# Designing a minibinder for a PTS sugar transporter

The target is a PTS sugar transporter from Actinomycetes, possibly just one domain of it.

Target sequence: MSTADAIISGLGGAANIVEIEACITRLRTEVKDGSLVDEAALKAAGAHGVLRSGSVVQVVVGPVADTLAEDIEDLL

Starting binder: SNYGVDFEEILRILDAGAPKRSLKDAAESVAEYLYFVYGIKSDELILKIAREILRRFLERQGLLSEEKVDELVETVEKMLEYIKAQQ

All structures and binding outcomes here are computed predictions, not measurements.

## Arg21 to His, Arg56 to Glu

Problem: The binder's loop residue Arg21 touches target Cys23 and Ile24, salt-bridges Glu21 and hydrogen-bonds to Ala22's backbone, but sits near positively charged Arg28. Binder Arg56, in helix 3, makes no steady contact. Would His21 and Glu56 strengthen the grip?

Solution: Yes, predicted binding strengthens, and this mutant becomes the baseline. His21 keeps only the Cys23 and Ile24 contacts; Glu56 makes none. Less repulsion from target Arg28 may help, though the mutations' effects cannot be separated.

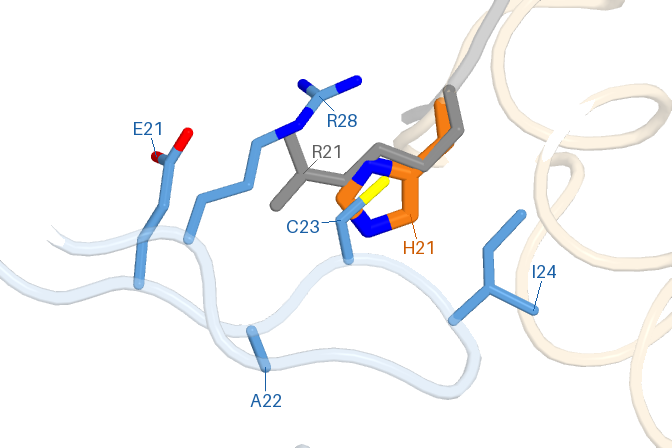
Arg21 to His near target Glu21, Cys23, Ile24 and Arg28, with the old side chain gray, the new orange and the target blue. Dashes in these pictures mark polar contacts in a single prediction; the text goes by what most predictions agree on, which may be fewer bonds.

## Glu32 to His, Phe36 to His

Problem: In binder helix 2, Glu32 salt-bridges target Arg26 and touches Leu51 and Val60, while Phe36 lies against His48, Gly49, Leu51 and Val60. Which way does affinity move with histidine at both?

Solution: Sharply downward, in the prediction. His32 hydrogen-bonds to target Arg26 and His36 to His48's backbone, but both lose Leu51. Polar rings probably suit this greasy patch poorly.

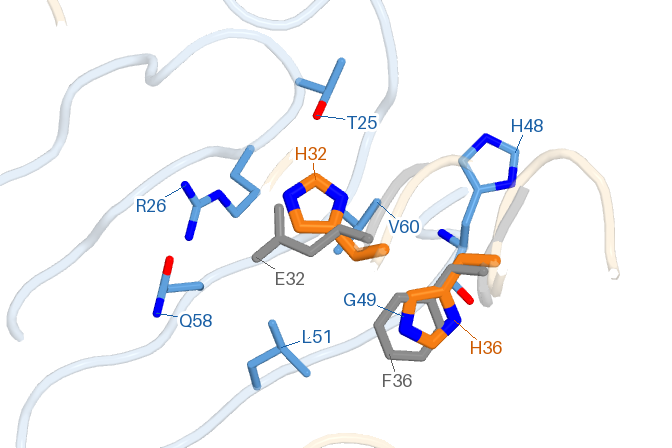
Glu32 to His and Phe36 to His near target Arg26, His48, Leu51 and Val60.

## Leu14 to Ile, Ala26 to Leu

Problem: The binder's Leu14 (helix 1) and Ala26 (helix 2) only graze target Ile24. Ile14 with Leu26: gain, loss or wash?

Solution: A predicted loss. Leu26 rests against target Ile24, but Ile14 has no steady contact and binder Glu32 loses target Leu51. Extra bulk may shift the helices.

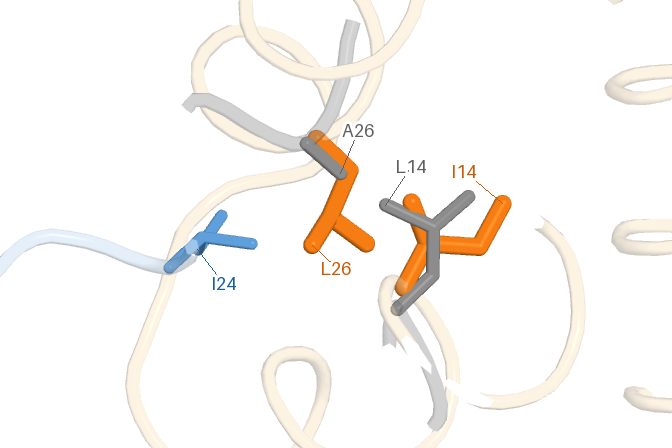
Ala26 to Leu and Leu14 to Ile beside target Ile24.

## Tyr82 to Trp

Problem: Tyr82, in binder helix 4, leans on target Leu51. Could tryptophan boost binding?

Solution: No, it is predicted to reduce binding. The larger ring still touches Leu51, so the contacts leave the drop unexplained.

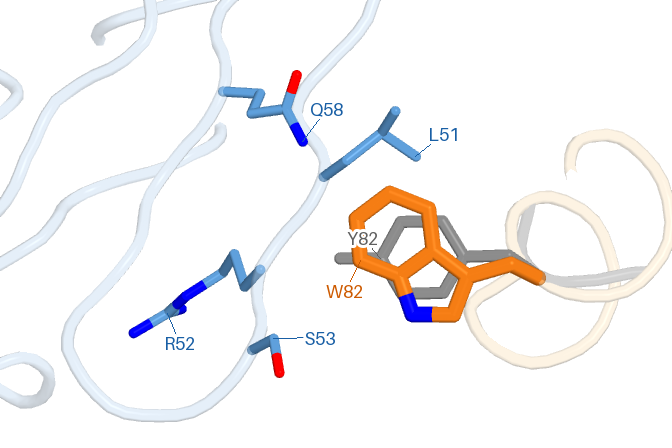
Tyr82 to Trp near target Leu51, Arg52 and Ser53.

## Ile83 to Thr, Gln86 to Trp

Problem: Binder Ile83 and Gln86, in helix 4, both touch target Leu51, and Gln86 hydrogen-bonds to Arg52's backbone. Would Thr83 and Trp86 tighten the hold?

Solution: No, the modelled hold is far weaker. Trp86 keeps target Leu51 but loses the hydrogen bond, Thr83 only brushes Leu51, and binder Tyr82 leaves it. Poorer coverage of that leucine probably contributes.

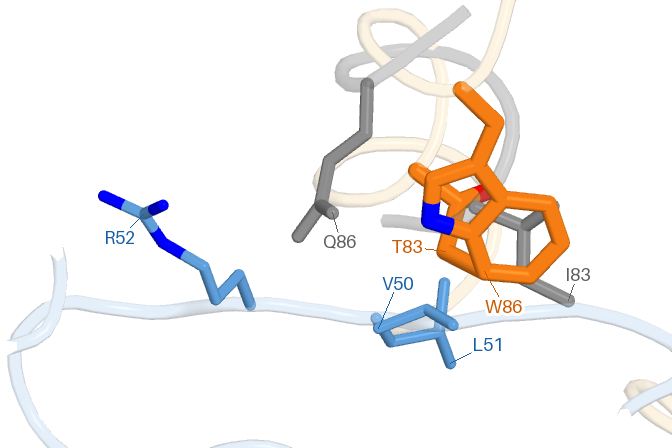
Gln86 to Trp and Ile83 to Thr near target Leu51 and Arg52.

## Glu28 to Ala, Phe36 to Tyr

Problem: Glu28, in binder helix 2, salt-bridges target Arg26; binder Phe36 covers the patch from His48 to Val60. Where does affinity go with Ala28 and Tyr36?

Solution: Predicted affinity falls steeply. Tyr36 keeps the same neighbours, but Ala28 scarcely reaches target Arg26, and binder Asp25 loses its bridge to target Arg28. Lost charge pairing or the added hydroxyl could be responsible.

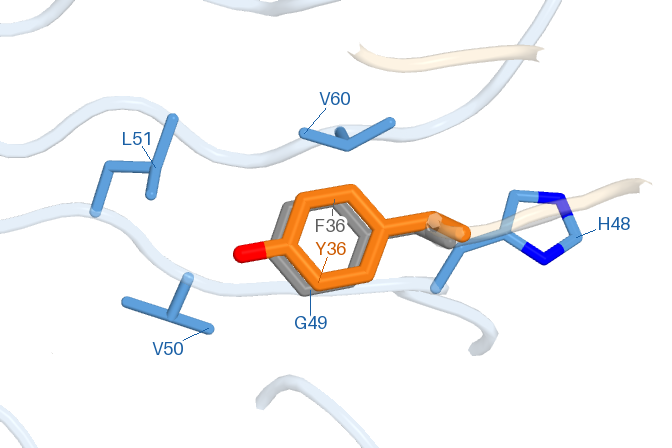
Phe36 to Tyr near target His48, Gly49, Leu51 and Val60.

## Leu14 to Ile, Glu28 to His

Problem: Binder Leu14 grazes target Ile24, and binder Glu28 pairs with target Arg26. Ile14 with His28: gain, loss or wash?

Solution: A large computed loss. Ile14 still grazes Ile24, while His28 hardly meets Arg26. The missing salt bridge is a plausible cause, though Ile14 may share the blame.

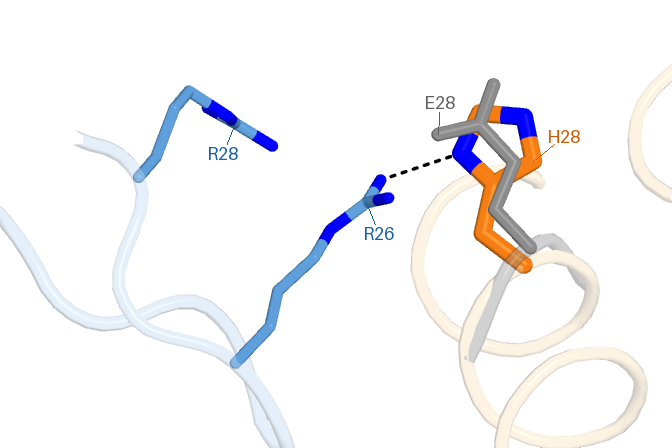
Glu28 to His beside target Arg26 and Arg28.

## Phe36 to Leu

Problem: Binder Phe36 spans target His48, Gly49, Leu51 and Val60. Could leucine improve binding?

Solution: No, expected binding drops greatly. Leu36 reaches His48 and Val60 but misses Gly49 and Leu51. Hydrophobicity alone seems insufficient: glycine, lacking a side chain, leaves room that a broad, flat ring can fill.

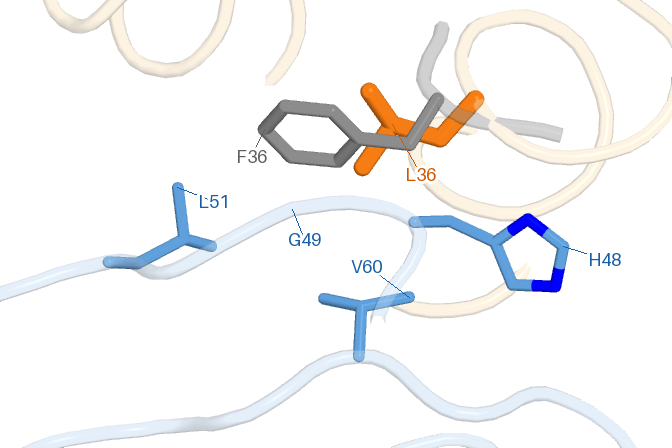
Phe36 to Leu near target His48, Gly49, Leu51 and Val60.

## Asp25 to Gln

Problem: Asp25, in binder helix 2, touches target Cys23 and salt-bridges both Arg26 and Arg28. Would glutamine strengthen the grip?

Solution: No, the predicted grip weakens. Gln25 merely skims target Cys23 and Ile24. A neutral amide cannot form either bridge, and new hydrogen bonds from binder Ser29 and Glu32 to target Thr25 apparently fail to compensate.

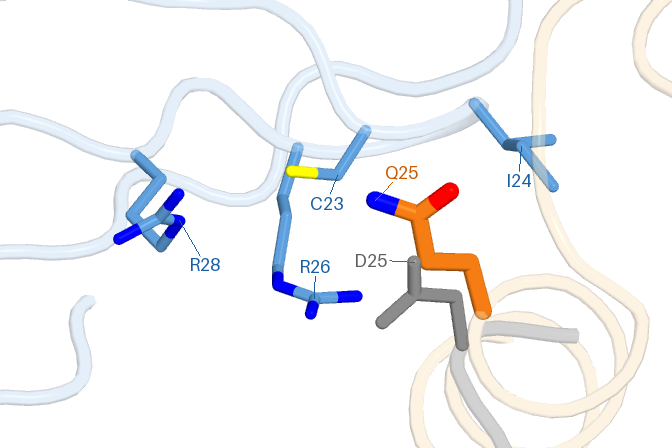
Asp25 to Gln near target Cys23, Arg26 and Arg28.

## Glu28 to Gln

Problem: Binder Glu28 forms a salt bridge with target Arg26. Which way does glutamine move affinity?

Solution: Downward, as modelled. Gln28 hydrogen-bonds to Arg26 instead, and binder Asp25 also loses its bridge to that arginine. Since the shape is nearly unchanged, the negative charge itself probably matters.

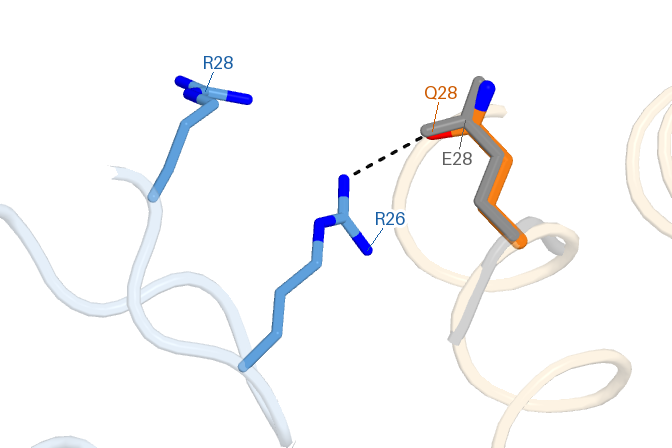
Glu28 to Gln beside target Arg26 and Arg28.

## Ala26 to Ser, Gln86 to Ser

Problem: Binder Ala26 brushes target Ile24; binder Gln86 touches target Leu51 and Arg52, hydrogen-bonding to the latter's backbone. Serine at both: gain, loss or wash?

Solution: A predicted wash, so the baseline stays. Ser26 still brushes Ile24, and Ser86 retains Leu51 and the hydrogen bond. Preserving these may be enough, despite shifts elsewhere.

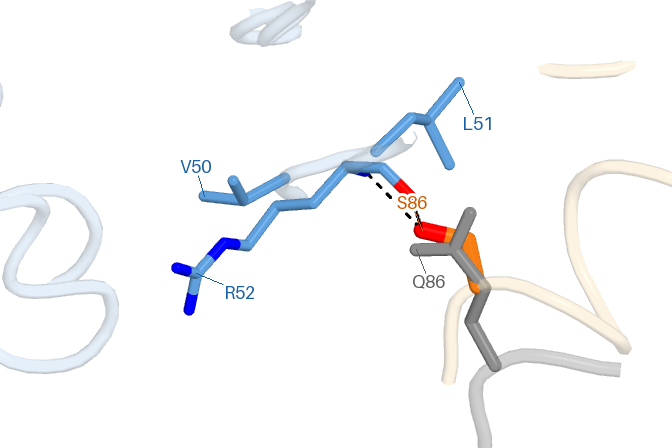
Gln86 to Ser near target Leu51 and Arg52.

## Glu32 to Arg

Problem: Binder Glu32 pairs with target Arg26 and touches Leu51 and Val60. Could arginine boost binding?

Solution: No, predicted binding is far worse, with no reliable placement of the binder. A long, positive side chain would plausibly repel target Arg26 and sit badly beside Val60.

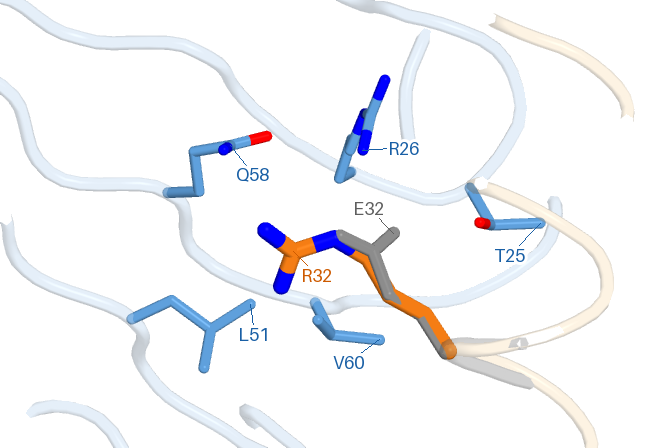
Glu32 to Arg, overlaid on the baseline's pose, near target Arg26, Leu51 and Val60.

## Ile13 to Val, Phe36 to Arg

Problem: Ile13, in binder helix 1, touches target Pro63, and binder Phe36 covers the patch around target Gly49. Would Val13 and Arg36 bind more tightly?

Solution: No, the prediction is much poorer and the binding position uncertain. Burying a charge against target Leu51 and Val60 is probably costly, although Val13's part is unknown.

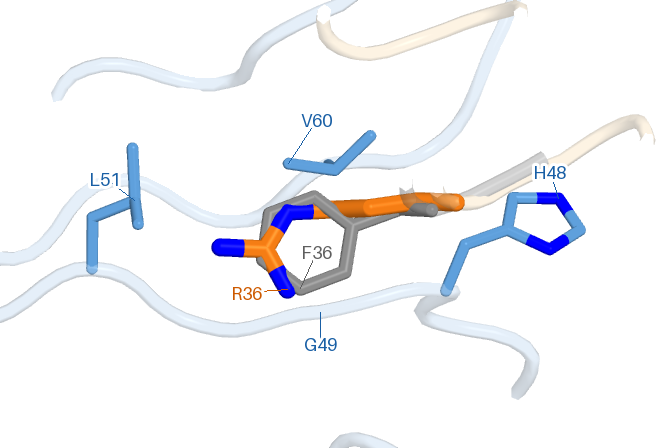
Phe36 to Arg near target His48, Gly49, Leu51 and Val60.

## His21 to Val, Ala26 to Phe

Problem: Binder His21 rests on target Cys23 and Ile24, and binder Ala26 lightly touches Ile24. Where do Val21 and Phe26 take affinity?

Solution: Far down, in the computation, with no trustworthy complex to inspect. Phe26 may crowd a spot suited to small residues, or Val21 may disturb the binder's loop.

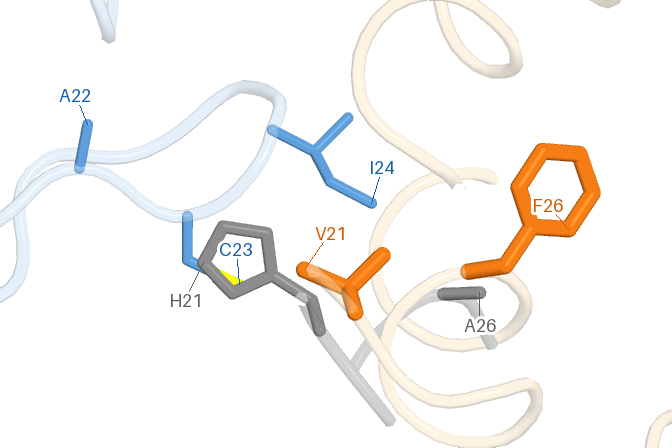
His21 to Val and Ala26 to Phe near target Cys23 and Ile24.

## Glu32 to Leu

Problem: Binder Glu32 lies against target Leu51 and Val60 while salt-bridging Arg26. Leucine here: gain, loss or wash?

Solution: A predicted gain, and the new baseline. Leu32 packs against target Arg26 and Val60, giving up the bridge and Leu51. A nonpolar side chain probably suits valine and arginine's hydrocarbon stem, and avoids stripping water from a charge.

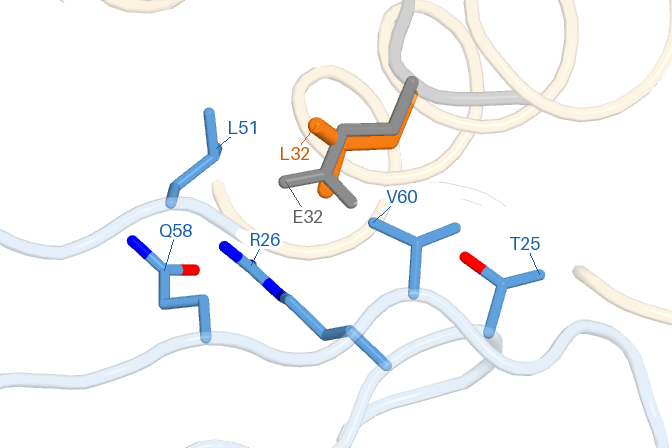
Glu32 to Leu near target Arg26, Leu51 and Val60.

## His21 to Gly, Asp25 to Val

Problem: Binder His21 touches target Cys23 and Ile24; binder Asp25 bridges target Arg26 and Arg28. Could Gly21 and Val25 enhance binding?

Solution: No, binding is expected to weaken. Val25 meets target Cys23 and Ile24, but Gly21 has no steady contact. The new packing apparently cannot replace the histidine and both bridges.

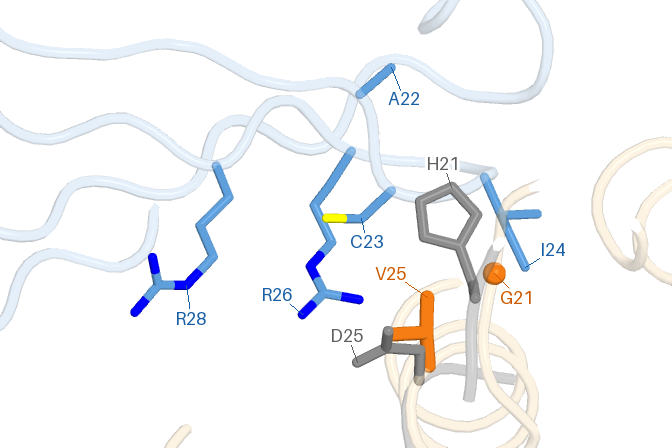
Asp25 to Val and His21 to Gly near target Cys23, Ile24, Arg26 and Arg28.

## Asp25 to Arg, Ser29 to Pro

Problem: In binder helix 2, Asp25 pairs with target Arg26 and Arg28, and Ser29 touches target Ile24. Would Arg25 and Pro29 firm up the grip?

Solution: No, the modelled grip is much weaker. Pro29 keeps Ile24, but Arg25 puts positive charge beside target Arg26, and binder Leu32 loses target Val60. Repulsion and proline's strain on the helix may both contribute.

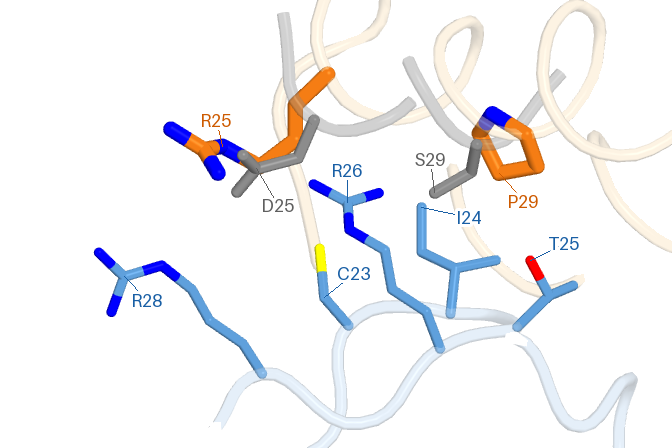
Asp25 to Arg and Ser29 to Pro near target Ile24, Arg26 and Arg28.

## Ile13 to Met, Ser29 to Asn

Problem: Binder Ile13 touches target Pro63, and binder Ser29 touches target Ile24. Which way does affinity move with Met13 and Asn29?

Solution: Upward, in the prediction, and both are kept. Met13 reaches target Thr25 as well as Pro63. Asn29 retains Ile24 and hydrogen-bonds to Thr25 and the backbones of Cys23 and Thr25, while binder Leu14 settles against Ile24. Both longer side chains seem to fit this target loop, but neither is tested alone.

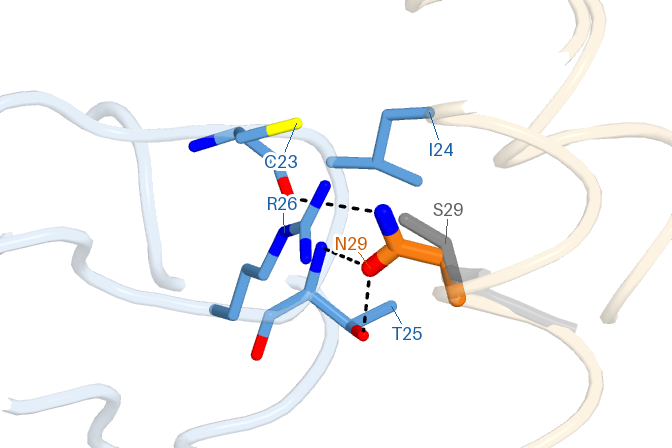
Ser29 to Asn near target Cys23, Ile24 and Thr25.

## What this target wants

The best design carries Ile13 to Met, Arg21 to His, Ser29 to Asn, Glu32 to Leu and Arg56 to Glu. Its predicted binding is far better than the starting binder's, with a confidently modelled interface.

Final binder: SNYGVDFEEILRMLDAGAPKHSLKDAAENVALYLYFVYGIKSDELILKIAREILREFLERQGLLSEEKVDELVETVEKMLEYIKAQQ

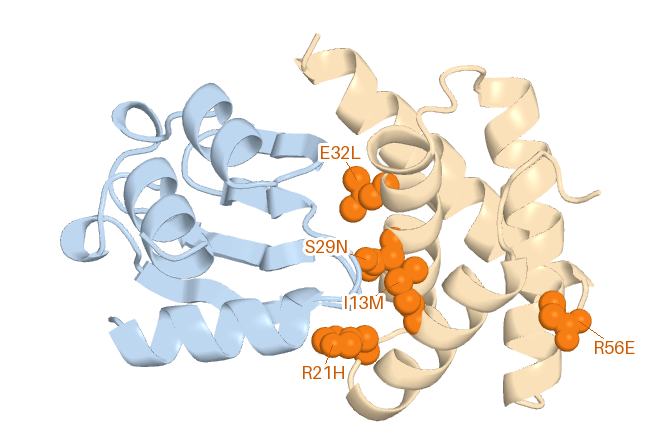
The final complex, with the target pale blue, the binder pale orange and the mutated side chains as orange spheres.

The predictions favor a binder whose helix 2 carries the interface. It needs acidic Asp25 and Glu28 facing the target's arginines, nonpolar Leu32 against target Arg26 and Val60, and Phe36's flat ring over target Gly49 and Leu51. Binder Met13, His21 and Asn29 supply packing and hydrogen bonds around target Cys23 to Thr25. In helix 4, Tyr82 and Ile83 cover target Leu51, while glutamine or serine at 86 bonds to target Arg52's backbone.

They disfavor removing the binder's negative charges at 25 or 28, arginine at 32, leucine at 36 and tryptophan at 82. Paired mutations also caution against bulk at binder position 26, proline at 29 and polar or charged side chains at 36.